Researcher: The target is the dephospho-CoA kinase/protein folding accessory domain-containing protein from Crateriforma conspicua.

Target sequence: MDEDADLPIRLSHHDPRWRQEFQQIRSGVLQCGQGMITQVEHIGGTALPGRISQPIIDVLAGVHDANQMDEAALSIEGLYFRPLPPPHWDLSAVRLIKPRGGPVTHQLFLMPIGTPAWHAALAIRDHLRSDTEASLRFEDAKVGIWKRTGGDPEDYPRAKDGVFTHLMEQLNLP

Starting minibinder: MKKVDFSKVEFVDEGDGIIKLKVSKEELTEQILELLKKLLGEDYEVYVEEDEEGISSLYLSKETIKRLKEFNEKQ

In silico complex, binder last:
């Protein structure tokens, strides 16, 4: 039973340990994938130095061969991830979270390298890293949504989807 | 547009890099919102709440406030 599913969303000041936590999980994912998973990228708010974020390490993991998606996903479960339904923005991706019980510390999206969703996730991350004004707008929008929703675990993610949609339109992403 | 008088704004540290701006005059609130849009773009999303006494609150990052004050001084 997942007792933490209804906890309010937390926002934290940037923690320099987030980079190290990503590097640790990246190493594990590359190793457990045994060549199936060939690219592992830090995405989401914790990938933006200096920015307020949910303290969740978002990971984008890529397979070269789409036929290996199921096997790769099972290998990641061996790192104490558990699967969730696919993200609504890409039903062909695999979504996993860690730990299996308790507050989420890592979220991983597994997909074939080079899909539109793959490119969009990296383009957004790179844009927000390189454009300070864009990253501040994104940060302040999330803080505003968090205050408006009171951190509600259903309302906050739903409202945040609108910020991502707007950003994708600005970047001309599908 | 006139420079915003930040001496009439109360700043409250909410923790985790978030600062609450409390503004008692609607005209000043509007000036701040307009300055934010000039600094960060017309698509900047702003959440404003108002208490029973008509005091508006905005929630911004410390970095945004720093840039906002610098921009205000240069206009």
């Amino acid at each position: 039973m997942d007792e933490d599913a209804d906890l309010p969303i937390r926002l934290s000041h940037h923690d320099p340990r987030w980079r190290q936590e990503f590097q640790q999980i990246r190493s594990g994912v590359l190793q457990c994938g045994q060549g199936m998973i060939t690219q592992v990228e830090h995405i989401g708010g914790t990938a933006l130095p200096g920015r307020i974020s949910q303290p969740i390490i978002d990971v984008l993991a890529g397979v070269h061969d789409a036929n290996q998606m199921d096997e790769a996903a099972l290998s990641i479960e061996g790192l104490y991830f558990r699967p969730l339904p696919p993200p609504h923005w890409d039903l062909s991706a695999v979504r996993l979270i860690k730990p299996r019980g308790g507050p989420v510390t890592h979220q991983l999206f597994l997909m074939p390298i080079g899909t539109p969703a793959w490119h969009a996730a990296l383009a957004i991350r790179d844009h927000l890293r390189s454009d300070t004004e864009a990253s501040l707008r994104f940060e302040d929008a999330k803080v505003g949504i968090w205050k408006r929703t009171g951190g509600d675990p259903e309302d906050y993610p739903r409202a945040k989807d609108g910020v991502f949609t707007h950003l994708m339109e600005q970047l001309n992403l599908p | 547009m006139k420079k915003v008088d930040f001496s009439k704004v109360e700043f409250v540290d909410e923790g985790d890099g978030i600062i609450k701006l409390k503004v008692s005059k609607e005209e000043l609130t509007e000036q701040i919102l307009e300055l934010l849009k000039k600094l960060l773009g017309e698509d900047y999303e702003v959440y404003v709440e108002e208490d029973e006494e008509g005091i508006s609150s905005l929630y911004l990052s410390k970095e945004t406030i720093k840039r906002l004050k610098e921009f205000n001084e240069k206009q």

Modeller: The structures and outcomes here all come from computational prediction, with no binding measurements behind them.

Researcher: What happens in the first trial, with D to E at position 16 of the binder?

Modeller: Predicted affinity is essentially unchanged. In this loop, D16 rests against the target's S12. Glutamate, one carbon longer, keeps that contact and adds a hydrogen bond to the backbone of target H13. Elsewhere, binder S61 loses a hydrogen bond to target D140, which may offset the gain. The starting sequence remains the working design.

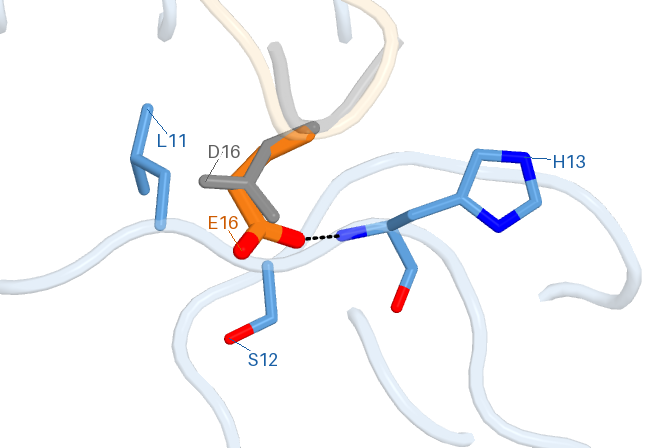
D to E at position 16, with the old side chain gray, the new one orange and target L11, S12 and H13 blue. Throughout, dashed lines are the polar contacts of just the one model drawn; the text counts only contacts that most of the models share.

Researcher: And E to R at position 63, in the second helix?

Modeller: That variant is predicted to bind far worse. E63 lies against target L136, whereas with arginine the binder cannot be placed reliably. A longer, positive side chain may fit poorly there.

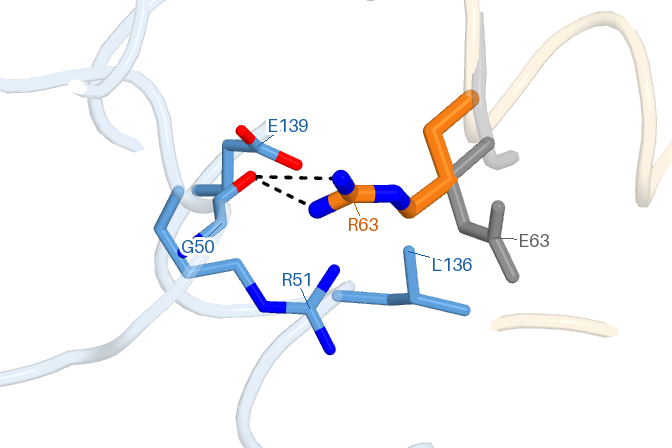
E to R at position 63, with target G50, R51, L136 and E139.

Researcher: What about D to N at position 43?

Modeller: It is about as good a predicted binder as the working design. The loop residue D43 hydrogen bonds to target Q170, while the neutral asparagine only brushes H166 and Q170. This suggests that neither the bond nor the charge contributes much. D43 stays.

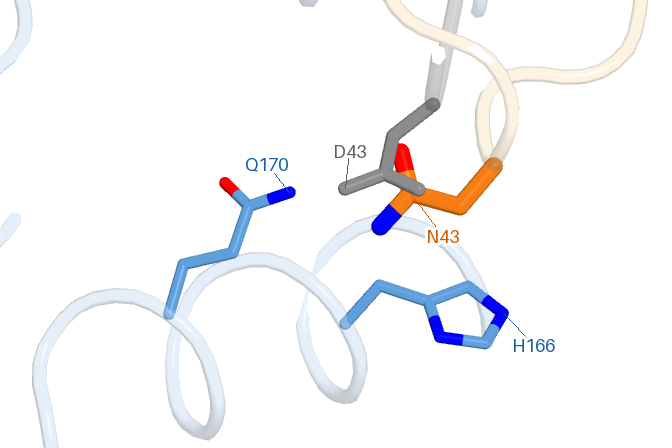
D to N at position 43, beside target H166 and Q170.

Researcher: Suppose Y to F at position 59 comes with S to P at position 61, both in the fourth strand.

Modeller: Predicted affinity decreases sharply. Y59 leans on target K147, and S61 hydrogen bonds to target E139 and D140, reaching D140 through its backbone too. The variant has no dependable binding position. Proline lacks a backbone NH and often distorts strands, but this trial cannot separate the substitutions.

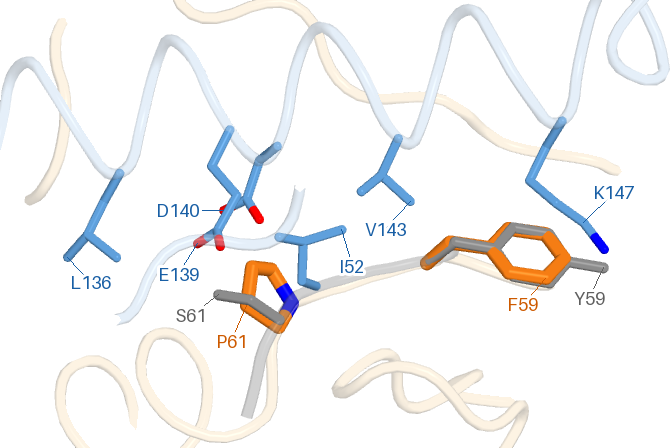
Y to F at position 59 and S to P at position 61, overlaid on the earlier pose, with target E139, D140 and K147.

Researcher: How does L to K at position 40 fare?

Modeller: It makes a much poorer predicted binder. L40, in the first helix, nestles against target E133, L136 and R137, with a backbone hydrogen bond to R137. With lysine, the arrangement of the complex is uncertain. Leucine probably suits the nonpolar parts of those side chains, where burying a charge would be costly.

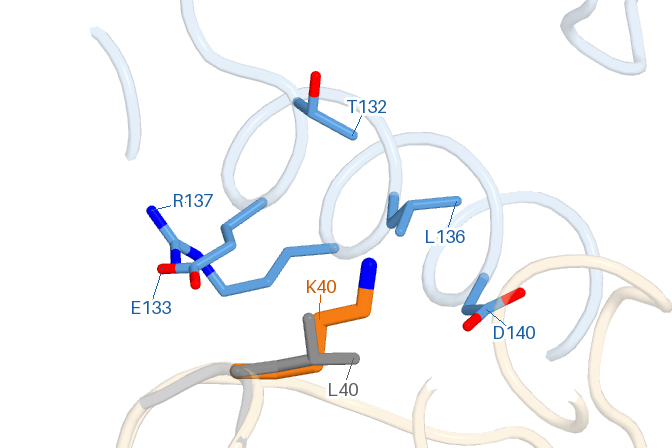
L to K at position 40, overlaid on the earlier pose, with target E133, L136 and R137.

Researcher: What about D to E at position 16 together with L to M at position 39?

Modeller: The pair is predicted to bind better, and both substitutions enter the working design. Where D16 touched target S12, E16 touches L11 and S12 and hydrogen bonds to the H13 backbone. Position 39, in the first helix, only grazes target E133 before and after. Since E16 alone made little difference and M39 is untested alone, the credit belongs to the combination.

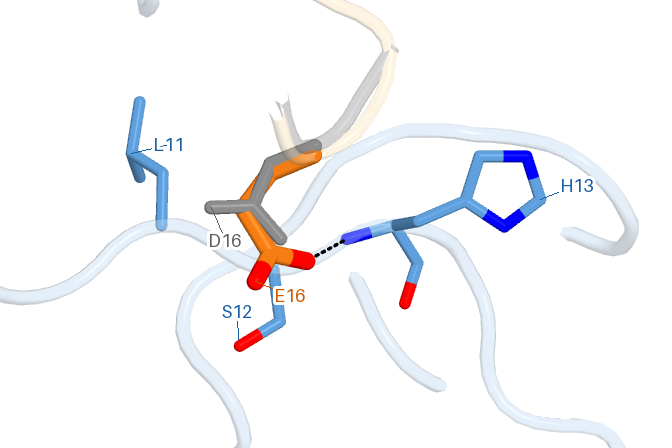
D to E at position 16, with target L11, S12 and H13.

Researcher: From there, what does E to F at position 16 do?

Modeller: Predicted affinity decreases greatly. The ring lies against target R10 and L11, giving up the S12 contact and the bond to the H13 backbone. Phenylalanine's side chain cannot supply that hydrogen bond, and its nonpolar surface apparently does not compensate.

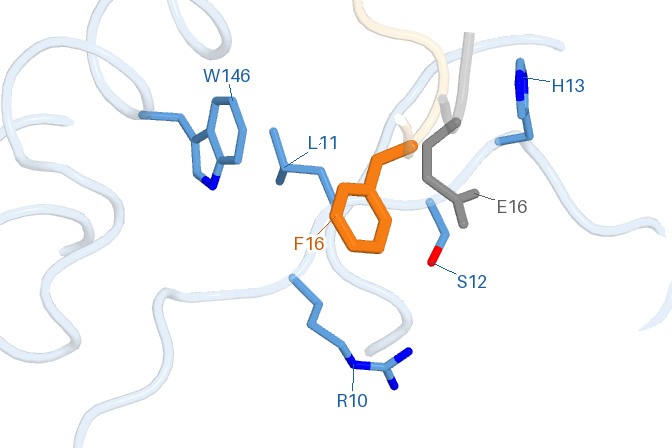
E to F at position 16, with target R10, L11, S12 and H13.

Researcher: And E to R at position 16, plus G to Q at position 17?

Modeller: This is a far poorer predicted binder. The working design has E16 bonded to target H13 and its loop neighbour G17 just skimming H13 and I52, but the variant yields no trustworthy complex. Arginine replaces a hydrogen bond acceptor with a donor, and glutamine adds bulk. Either could be responsible.

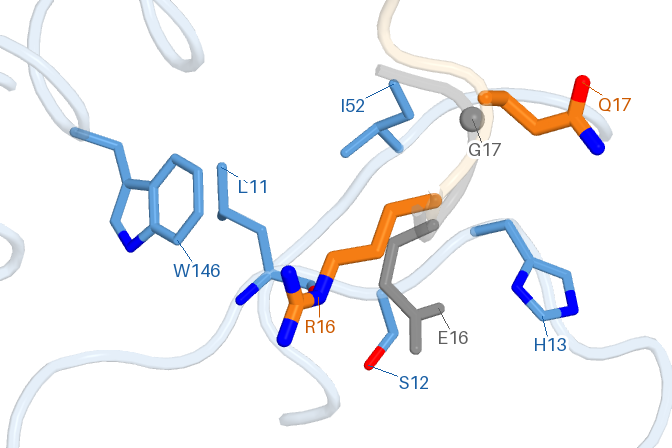
E to R at position 16 and G to Q at position 17, with target S12, H13 and I52.

Researcher: What happens with G to Y at position 17?

Modeller: The design is predicted to bind much worse. Glycine's light contact with target H13 and I52 gives way to an uncertain placement of the whole binder. The loop may need glycine's backbone freedom, or it may lack room for a large side chain.

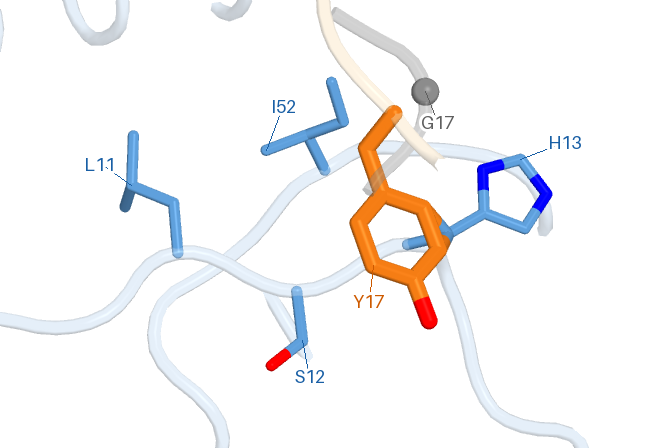
G to Y at position 17, with target L11, S12, H13 and I52.

Researcher: How about E to F at position 14, in the first strand?

Modeller: Predicted affinity holds roughly steady. E14 forms a salt bridge with target K147, while phenylalanine settles against W146 and K147. Binder L60 also gains contact with target D140. Packing seems to make up for the lost charge pair, and the working design keeps E14.

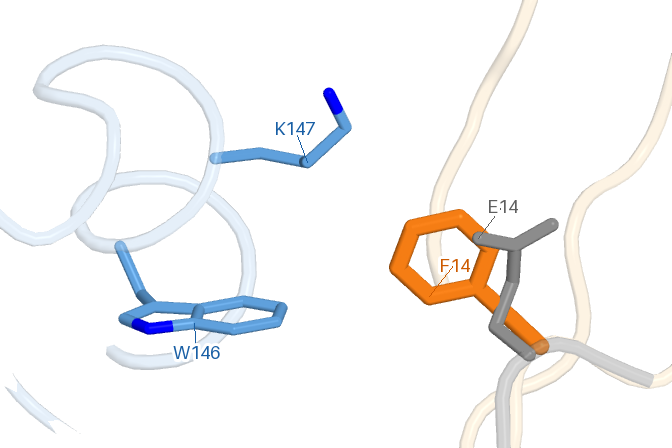
E to F at position 14, beside target W146 and K147.

Researcher: What does L to R at position 40 give?

Modeller: A large decrease in predicted affinity. Leucine fits against target E133 and L136 and bonds through its backbone to R137, while the arginine variant finds no convincing position. As with lysine, a long, positive side chain seems ill suited to a spot beside nonpolar L136 and positive R137.

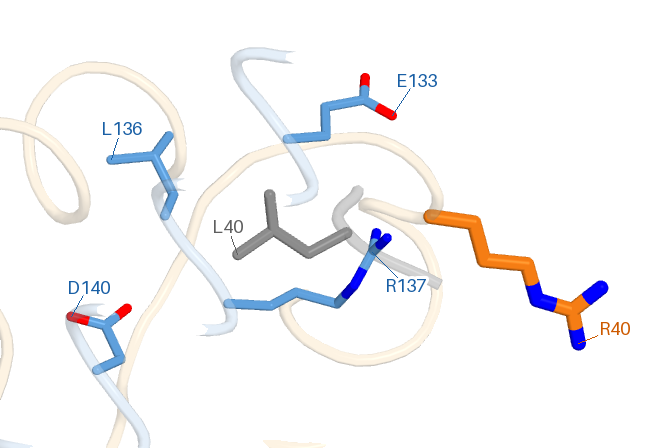
L to R at position 40, overlaid on the earlier pose, with target E133, L136 and R137.

Researcher: And E to I at position 63?

Modeller: It is predicted to bind far worse. E63 touches target L136, which might seem a good partner for isoleucine, yet the new complex is too uncertain to interpret. Both arginine and isoleucine remove a negative charge, which may matter with target R51 nearby, although no salt bridge is seen.

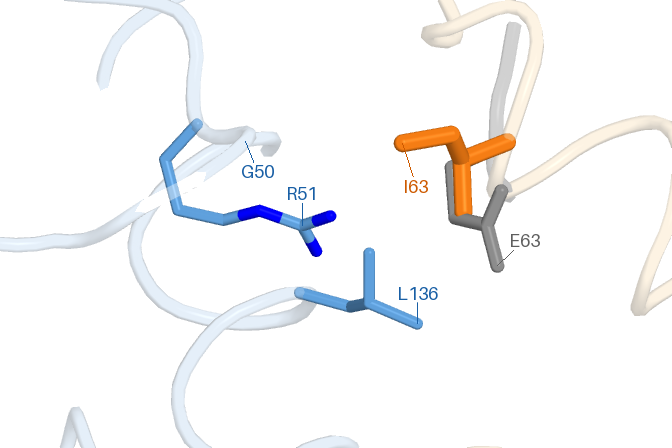
E to I at position 63, with target G50, R51 and L136.

Researcher: What about Y to F at position 59 by itself?

Modeller: The result is a much poorer predicted binder. Either ring rests on target K147, though binder R67 loses its contact with target L136. Only a hydroxyl is removed, so it appears important, but the contacts do not explain so large an effect. Proline therefore need not have been the sole problem in the earlier pair.

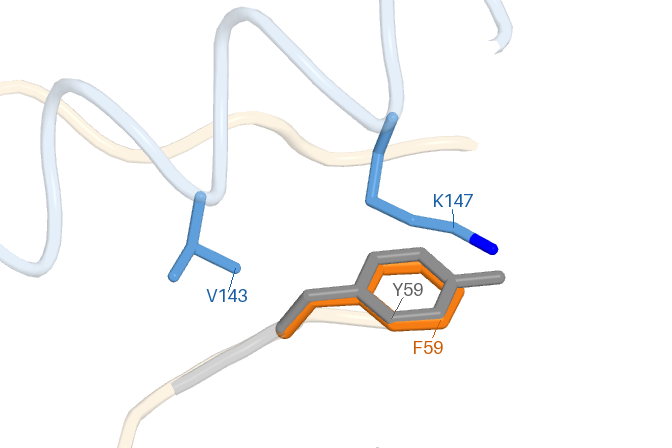
Y to F at position 59, beside target V143 and K147.

Researcher: How does S to A at position 61 turn out?

Modeller: Predicted affinity increases, and A61 joins the working design. Serine's hydrogen bond to target E139 becomes a packing contact, while the backbone bond to D140 remains. A hydroxyl must shed water to enter an interface, so a simple methyl group may fill this space at less cost.

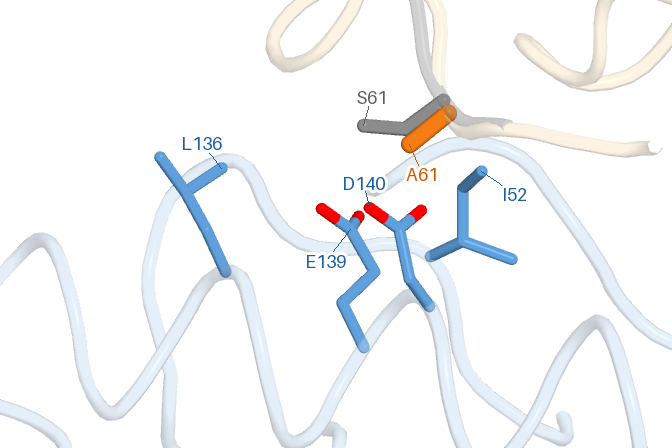
S to A at position 61, with target I52, L136, E139 and D140.

Researcher: And L to M at position 60, in the same strand?

Modeller: That is a better predicted binder, so M60 is carried forward. Leucine scarcely reaches target D140, and methionine only skims D140 and V143. Binder L40 and T64 also lose packing against target R137 and D140, respectively. The contacts do not account for the gain, though flexible methionine might help the strand settle.

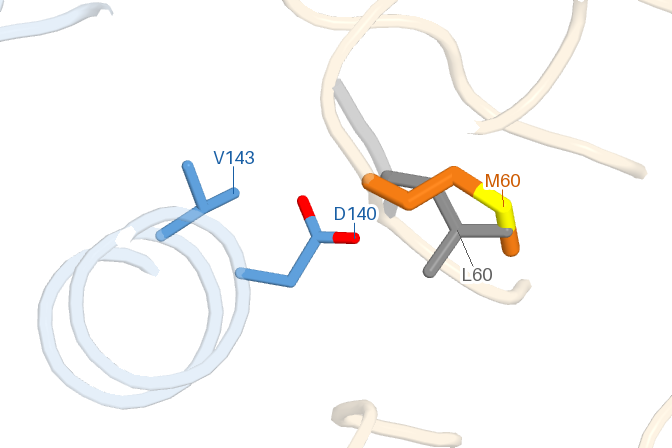
L to M at position 60, beside target D140 and V143.

Researcher: What does R to E at position 67 do?

Modeller: Predicted affinity decreases steeply, so R67 stays. Arginine extends from the second helix to lie against target L136, and with glutamate the binder's position becomes unclear. The shorter side chain may lose that contact, and its charge may be unwelcome near the target's acidic E133, E139 and D140.

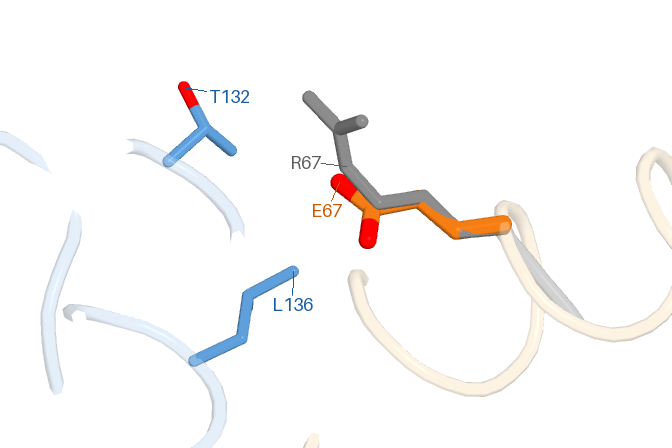
R to E at position 67, overlaid on the earlier pose, with target T132 and L136.

Researcher: Which design is best overall?

Modeller: The one combining D to E at position 16, L to M at position 39, L to M at position 60 and S to A at position 61. It is predicted to bind far better than the start, and its interface is modelled with confidence.

Final sequence: MKKVDFSKVEFVDEGEGIIKLKVSKEELTEQILELLKKMLGEDYEVYVEEDEEGISSLYMAKETIKRLKEFNEKQ

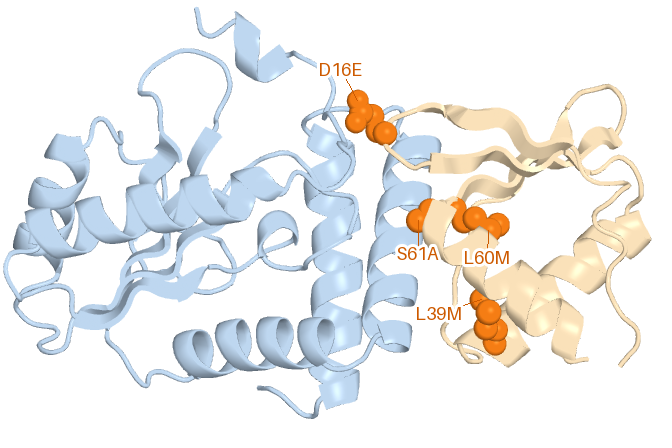
The final complex, with the target pale blue, the binder pale orange and side chains that differ from the start as orange spheres.

Researcher: What does this target want from a binder?

Modeller: The predictions favor a binder that covers the target's helical surface from E133 to R148 and also reaches its loop at L11 to H13. At that loop they favor binder E16, which accepts a backbone hydrogen bond, beside a small, flexible G17. Around target L136 they favor nonpolar L40, acidic E63 and long, basic R67. A small alanine at 61 suits target E139 while preserving the backbone bond to D140, and tyrosine at 59 suits target K147. Methionine is favored at 60, and at 39 in company with E16, despite little direct contact.

Binder I18 and Y47 add packing, and Y44 and T64 hydrogen bond to target D140, though no trial tests them. Positions 14 and 43 tolerate the substitutions tried. The predictions argue against a positive charge at 40, phenylalanine at 16, bulk at 17, removing the hydroxyl at 59, arginine or isoleucine at 63, and reversing the charge at 67.